# A minibinder against the helical surface of a DUF892 protein

The target was a DUF892 family protein from Saccharopolyspora, or possibly one domain of it. The site lay across two helical stretches and mixed charged side chains with aromatic and other nonpolar ones.

Target sequence: MTFTRTMRRLHRTEAAFALSLEQLAERHRAEAEVHHVAKDLAPWSRRHLHDLSSDARQHGLRLARRPGLTAKARVHLARLAADASDRRLPESLKLVADLRRAYLHATEVNLCWEMVGQRAQAIEDAALVDTAAVTRTEVVRQRQWLDSMIKTLTPQALAS

Starting binder, 63 residues long: MPLSYLSPRSRKAFYRALEALRARFRETGKPPSYLQREEVARRVNLFADDPEIQDLADEVLRQ

In silico complex, binder last:
Amino acid sequence: MTFTRTMRRLHRTEAAFALSLEQLAERHRAEAEVHHVAKDLAPWSRRHLHDLSSDARQHGLRLARRPGLTAKARVHLARLAADASDRRLPESLKLVADLRRAYLHATEVNLCWEMVGQRAQAIEDAALVDTAAVTRTEVVRQRQWLDSMIKTLTPQALAS
Amino acid sequence: MPLSYLSPRSRKAFYRALEALRARFRETGKPPSYLQREEVARRVNLFADDPEIQDLADEVLRQ
Repeated sequence: MTFTRTMRRLHRTEAAFALSLEQLAERHRAEAEVHHVAKDLAPWSRRHLHDLSSDARQHGLRLARRPGLTAKARVHLARLAADASDRRLPESLKLVADLRRAYLHATEVNLCWEMVGQRAQAIEDAALVDTAAVTRTEVVRQRQWLDSMIKTLTPQALAS
Repeated sequence: MPLSYLSPRSRKAFYRALEALRARFRETGKPPSYLQREEVARRVNLFADDPEIQDLADEVLRQ
């Protein structure tokens, strides 16, 4: 049960992360690095969903290859809550808040892939071990970039 | 090995951000702080296999 739950959670979180990176890119077009890099990183997460769907089938678990309507609805509701929470923030702090939310998604995704990889090792699923290791490498790069942007932008945003 | 594609536009935006840092450090005459050096090193990891970006980052850090 824990393995199936972890794979479902990973699928849900990768979908949310992909959609949040797309939102980040589109909401902050004036920040060229944020716009272009987030736009490039979202397809990495969409591919992670595709790969997870393929691996899940071999464990009798049907997961969508792309973000579905439920995932889009969940992200839409989360966006409404974020907009309400950040309503009075200046644009620079709204950007940092959006980056922080994306970073938290990346952290959850990274942890879920680590847990899936540990279970795959325990049941000797070498293909899934390899998928988890390779995929985590990309998630670590996504998260490191988000961390760097937060640290770069926060001193300026808090000074204003 | 999955493709970790980064577009020419992302590369250009990042390269321009590094050029802006170099210009700022040259204008102030002050070397980058420890935290600024750490941030540059962390950011260039996304472009670790790009020698032109690595060379510019090294130049920025040599101030």

One stretch of the site included target E33, H36, V37, D40 and W44, and the other included R141, W145, D147, S148 and K151. The binder met them with an N-terminal loop and two helices.

All structures and binding outcomes here were computed, and none was measured. Each step edited the best binder so far, called the template, and was judged against it.

## The helices and their aromatic neighbours

Step 1 made the edits R9→M and N45→Q. Binder R9 had rested against target H36, while binder N45 had only grazed target R141 and Q144. The variant was predicted to bind far more weakly and was set aside. It had no reliable docked position, and the modest original contacts did not explain so large a loss.

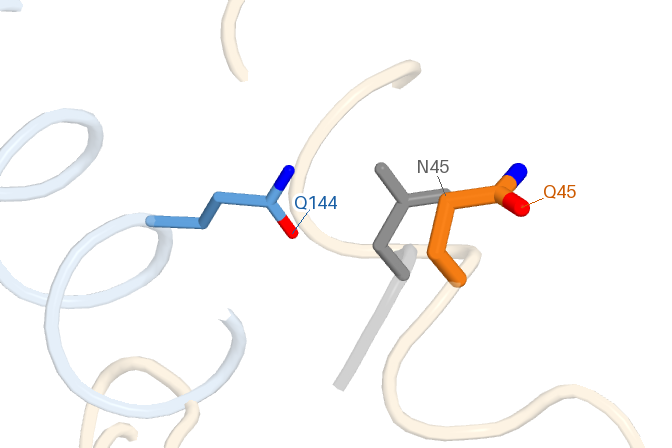
Binder edit N45→Q near target Q144, overlaid on the template's pose, with the old side chain gray, the new one orange and target residues blue. These views use one predicted model apiece and draw its polar contacts as dashes; the text counts only contacts that most of the models share.

Step 2 combined S4→K, A17→N, N45→Y and L46→N. Binder S4 had touched target W44 and hydrogen-bonded to E138 and R141. Binder L46 had leaned on target W145 and made a backbone hydrogen bond to R141, whereas binder A17 and N45 hardly reached the target. The predicted effect was strongly negative, and no convincing complex emerged. A lysine near target R141 or a polar amide against W145 could each have been costly.

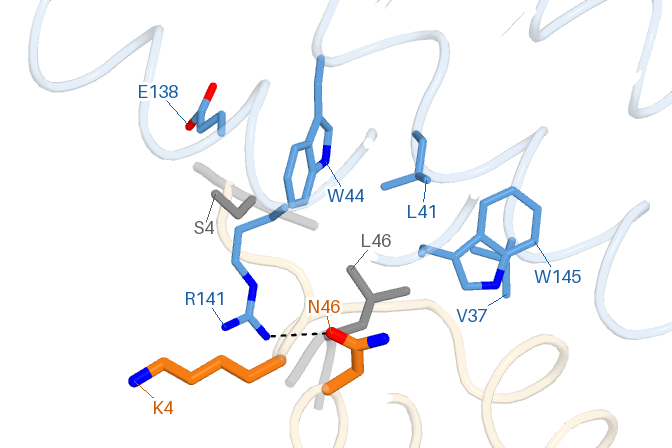
Binder edits L46→N and S4→K among target W44, E138, R141 and W145.

Step 3 tried S10→H, E39→S and L46→F. Binder S10 had nestled against target H36 and V37, hydrogen-bonding to their backbone and to D40. Binder E39 had lain against target K151, and binder L46 against W145. These edits were predicted to destabilize the complex severely, leaving its arrangement uncertain. Histidine may have been too bulky for the serine's close fit, though it was not tested alone.

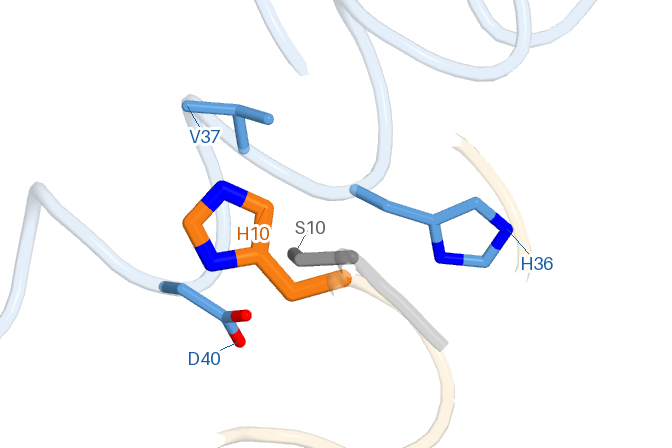
Binder edit S10→H beside target H36, V37 and D40.

Step 4 paired E39→K with L46→V, again changing the partners of target K151 and W145. Much weaker binding was predicted, and the starting design remained the template. With no dependable pose, the reasons were conjectural: lysine might have repelled target K151, and the shorter valine might have fallen short of W145.

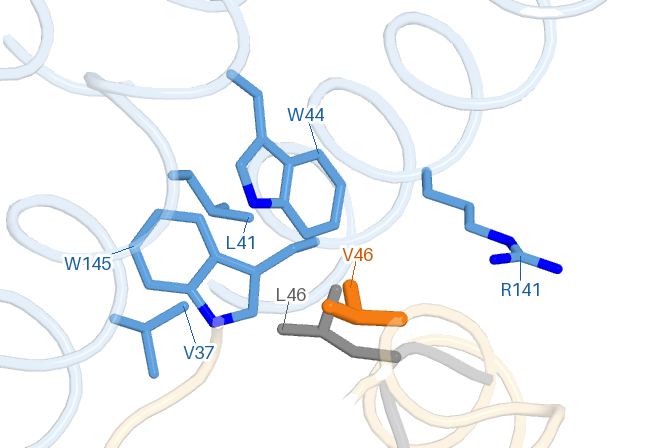
Binder edit L46→V near target L41, W44, R141 and W145.

Step 5 introduced R9→G, E39→Q and L46→F, replacing residues that had touched target H36, K151 and W145, respectively. This variant was predicted to bind more tightly and became the template. Binder F46 lay against target R141, Q144 and W145. Binder Q39 hydrogen-bonded to the backbone of target K151 and touched T152, while binder G9 only brushed H36. The binder's loop lost some contact with target W44 and R141. The broad phenyl ring plausibly covered more surface than leucine, but the gain belonged to the whole set of edits, and step 3 had shown that phenylalanine was no guarantee.

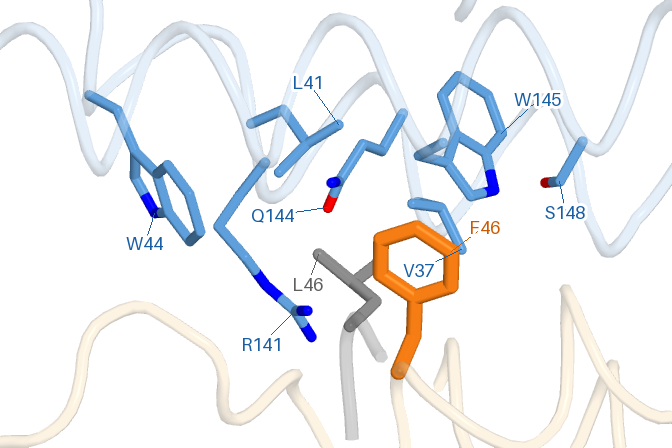
Binder edit L46→F with target R141, Q144, W145 and S148.

Step 6 tested F14→M and F46→Y. Binder F14 had by then only skimmed target E33, whereas F46 held the patch around target W145. The predicted effect was sharply negative. Binder M14 remained marginal, but Y46 barely reached target Q144 and no longer rested on R141 or W145. Binder Q39 also lost its hydrogen bond to the target backbone. The added hydroxyl probably fitted poorly there, although the methionine may have contributed.

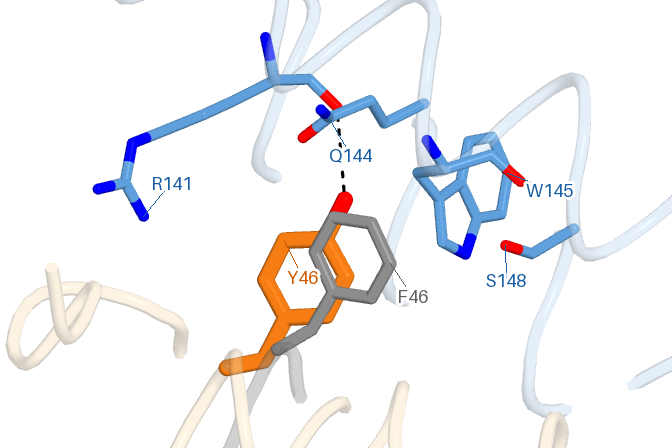
Binder edit F46→Y near target R141, Q144, W145 and S148.

## The loop and the patch around target K151

Step 7 brought together S4→L, L6→Q and L35→V. Binder S4 had retained only faint contact with target W44 and R141, binder L6 had lain on target D40, and binder L35 on target P155. The variant was predicted to bind much more weakly and could not be placed with confidence. Leucine may have crowded the loop, or glutamine may have removed useful nonpolar surface.

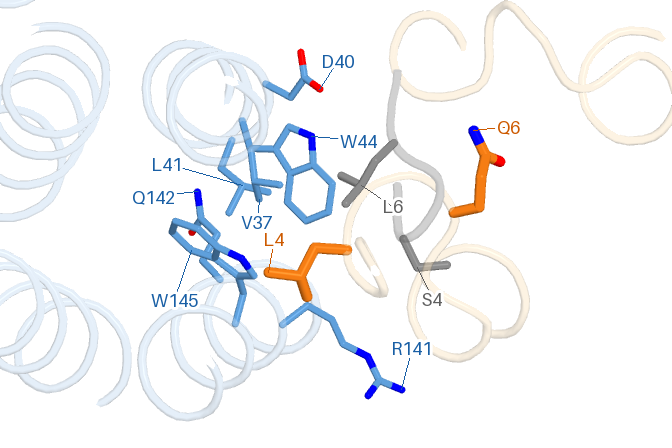
Binder edits S4→L and L6→Q near target D40, W44 and R141.

Step 8 comprised L3→M, S7→P, S10→G and Q39→N. Binder L3 had touched target E138, both serines had hydrogen-bonded to target D40, and binder Q39 had reached the backbone of target K151. A large destabilization was predicted, with no trustworthy pose. Proline lacks both serine's hydroxyl and its backbone NH, and glycine has no side chain, so the likeliest cause was loss of the hydrogen bonds around target D40.

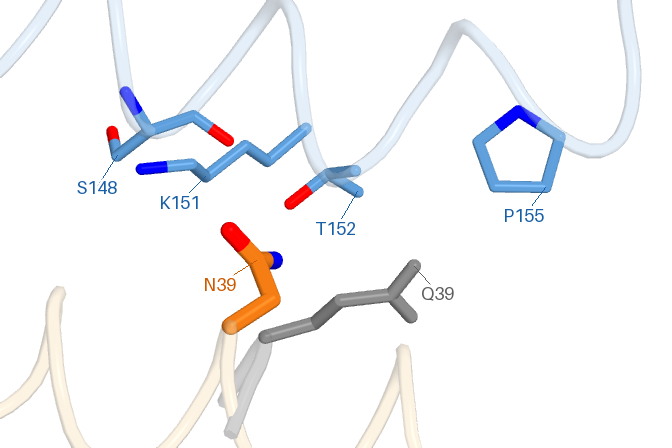
Binder edit Q39→N, overlaid on the template's pose, near target S148, K151 and T152.

Step 9 applied L3→M, S7→D, A17→L and N45→Q. Binder S7 had engaged target D40 through both backbone and side chain. Binder L3 had rested on target E138, and binder A17 and N45 had grazed target E33 and R141, respectively. The predicted effect was again heavily negative, and docking was unresolved. Aspartate would have put a negative charge where target D40 had accepted a hydrogen bond, a plausible source of repulsion.

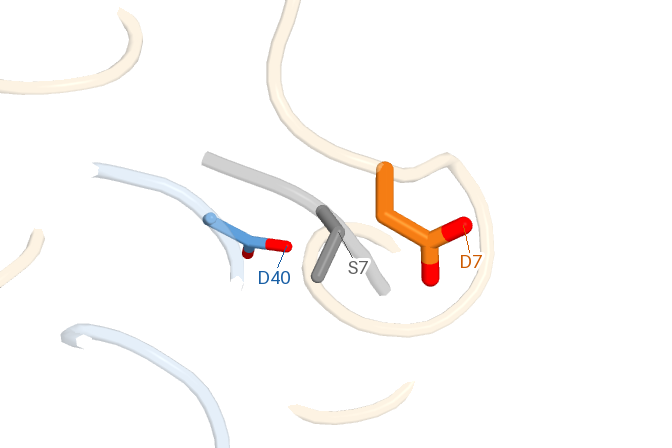
Binder edit S7→D beside target D40.

Step 10 made S4→G and L35→N, altering the light touch on target W44 and R141 and the contact with target P155. The pair was predicted to stabilize the complex and was carried forward. Binder G4 formed a backbone hydrogen bond to target E138, and binder N35 bonded to the backbone of target K151. Binder Q39 gave up its own bond to that backbone, instead bonding to target S148 and leaning on K151. Glycine's flexibility may have let the loop settle, while asparagine offered a polar group that leucine lacked.

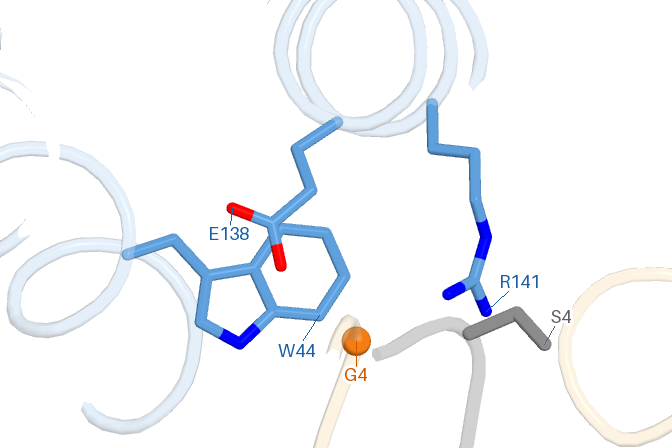
Binder edit S4→G near target W44, E138 and R141.

Step 11 combined S7→Q and N35→T, changing hydrogen-bond partners of target D40 and the K151 backbone. Binding was predicted to be far weaker, and no credible pose remained. Both replacements were polar, but hydrogen bonds also depend on geometry: glutamine was perhaps too long and threonine too short.

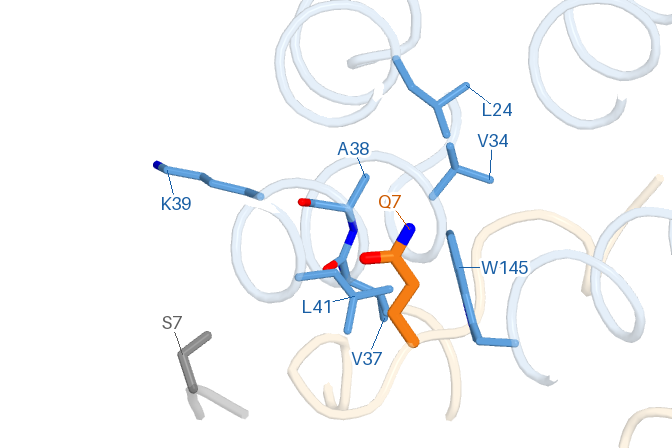
Binder edit S7→Q, overlaid on the template's pose, with target V37, A38, K39 and L41.

Step 12 introduced L3→G, L6→M, K12→R and V44→A. Binder L3 had touched target V134 and E138, and binder L6 had touched target D40 and W44. Binder K12 and V44 had no lasting target contact. The predicted effect was positive, and all four edits entered the template. Binder M6 lay against target V37 and D40, binder G3 just brushed target W44 and E138, and binder R12 and A44 stayed clear of the interface. Flexible methionine may have suited the surface by target V37, but the contacts did not clearly account for the gain.

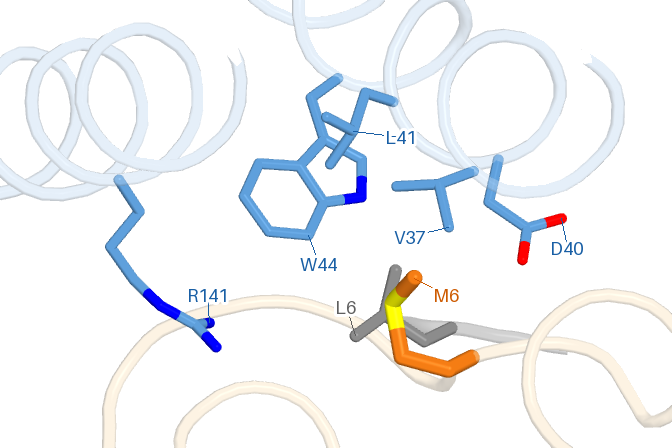
Binder edit L6→M among target V37, D40, L41 and W44.

## The faces of helices 1 and 2

Step 13 tried S7→D, A13→R, F14→Y and F46→Y. Binder S7 had bonded to target D40, binder A13 had sat against target A32 and E33, and binder F14 had skimmed E33. Binder F46 had covered target R141 and W145. The set was predicted to destabilize the complex greatly and gave no settled pose. It repeated suspect edits from steps 6 and 9, and arginine may also have overfilled the alanine's space.

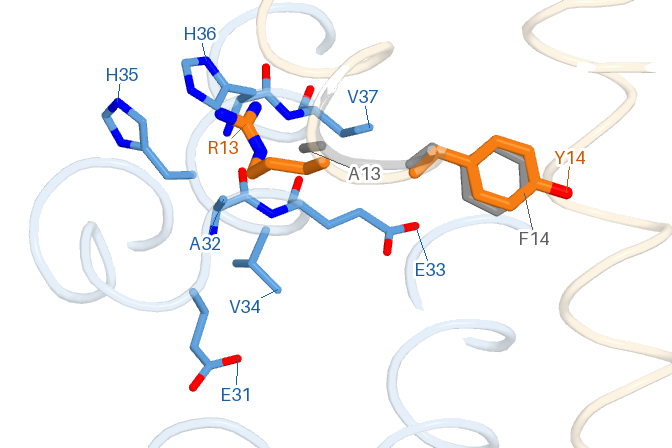
Binder edits A13→R and F14→Y, overlaid on the template's pose, near target A32, E33 and H36.

Step 14 consisted of G3→S, G9→R, S10→Y and Q39→R. The glycines had made only glancing contacts, binder S10 had bonded to target H36, V37 and D40, and binder Q39 had leaned on target K151. This variant was predicted to bind far more weakly, with its position undetermined. The starting design had accommodated arginine at binder position 9, so likelier causes were a tyrosine too large for the serine's niche or an added positive charge beside target K151.

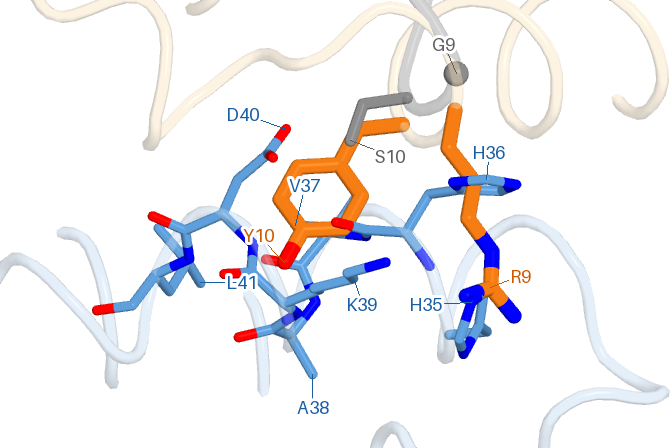
Binder edits S10→Y and G9→R, overlaid on the template's pose, beside target H36, V37 and D40.

Step 15 paired R42→I with F47→Y. Binder R42 had formed a salt bridge with target D147, despite lying near the like-charged K151. Binder F47 had no persistent target contact. The predicted effect was strongly negative. Binder I42 touched target Q144, and Y47 stayed off the interface. Binder E38 gained a salt bridge to target K151 but also approached the like-charged D147, and binder Q39 lost its contact with K151. Losing the arginine's salt bridge was the most likely cause, though the tyrosine could have affected the binder's own fold.

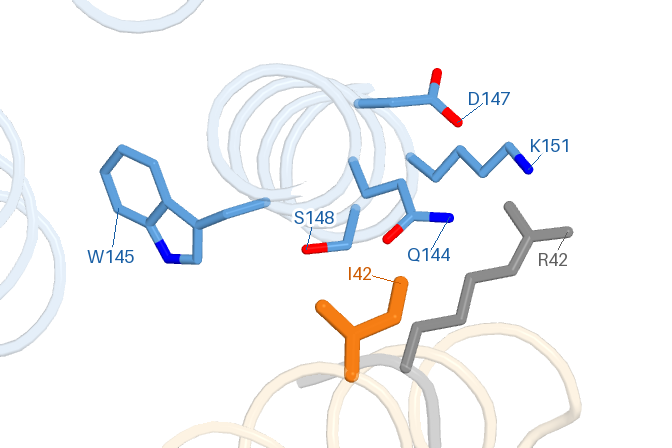
Binder edit R42→I near target Q144, D147 and K151.

Step 16 made G9→A, F14→V, Q39→H and N45→D. Binder Q39 had rested on target K151, while the other residues had grazed target H36, E33 and R141, in that order. The variant was predicted to bind more weakly, by less than the earlier setbacks, and was not kept. Binder A9 and V14 made fuller contact, and H39 bonded to the backbone of target K151. However, binder N35 lost its bond to that backbone, and D45 drifted out of contact. Histidine may have displaced the asparagine, and the added contacts evidently did not compensate for whatever was lost.

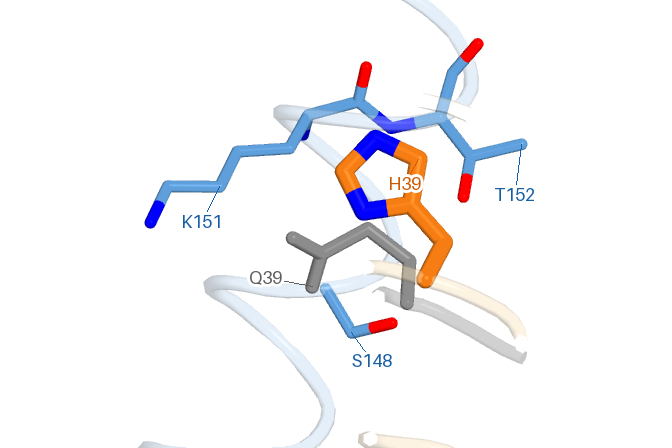
Binder edit Q39→H beside target S148, K151 and T152.

## The whole interface

The best design came from step 12 and carried L3→G, S4→G, L6→M, R9→G, K12→R, L35→N, E39→Q, V44→A and L46→F. It was predicted to bind far more tightly than the starting binder, with a confidently modelled interface.

Final binder: MPGGYMSPGSRRAFYRALEALRARFRETGKPPSYNQREQVARRANFFADDPEIQDLADEVLRQ

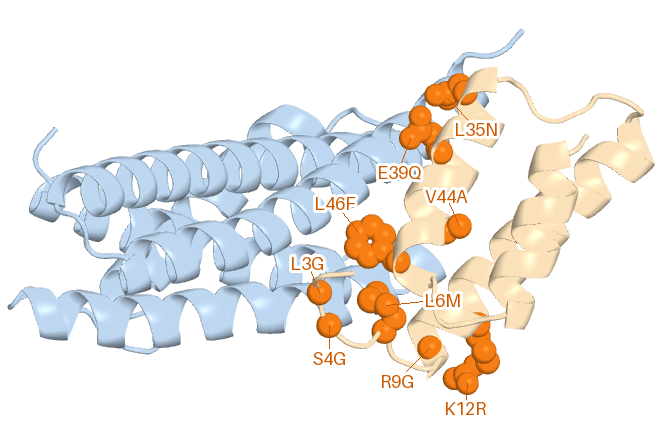
The whole final complex, with the target pale blue, the binder pale orange and side chains that differ from the start shown as orange spheres.

Because edits always came in groups, preferences at single positions remained inferences. Along the first target stretch, the predictions favored small serines at binder positions 7 and 10, hydrogen-bonding to target D40 and the nearby backbone. Every variant that replaced either fared far worse. The best design also had a nonpolar methionine at binder position 6 against target V37, a compact alanine at 13 against target A32 and E33, and glycines at 3, 4 and 9.

Along the second stretch, the predictions favored phenylalanine at binder position 46 against target R141 and W145, and neutral amides at 35 and 39 beside target K151. Binder R42 supplied a salt bridge to target D147, and the never-edited R43 supplied one back across the site to target E33. The predictions argued against bulk at binder position 10, negative charge at 7, positive charge at 39, removal of the arginine at 42, and a smaller or more polar side chain at 46.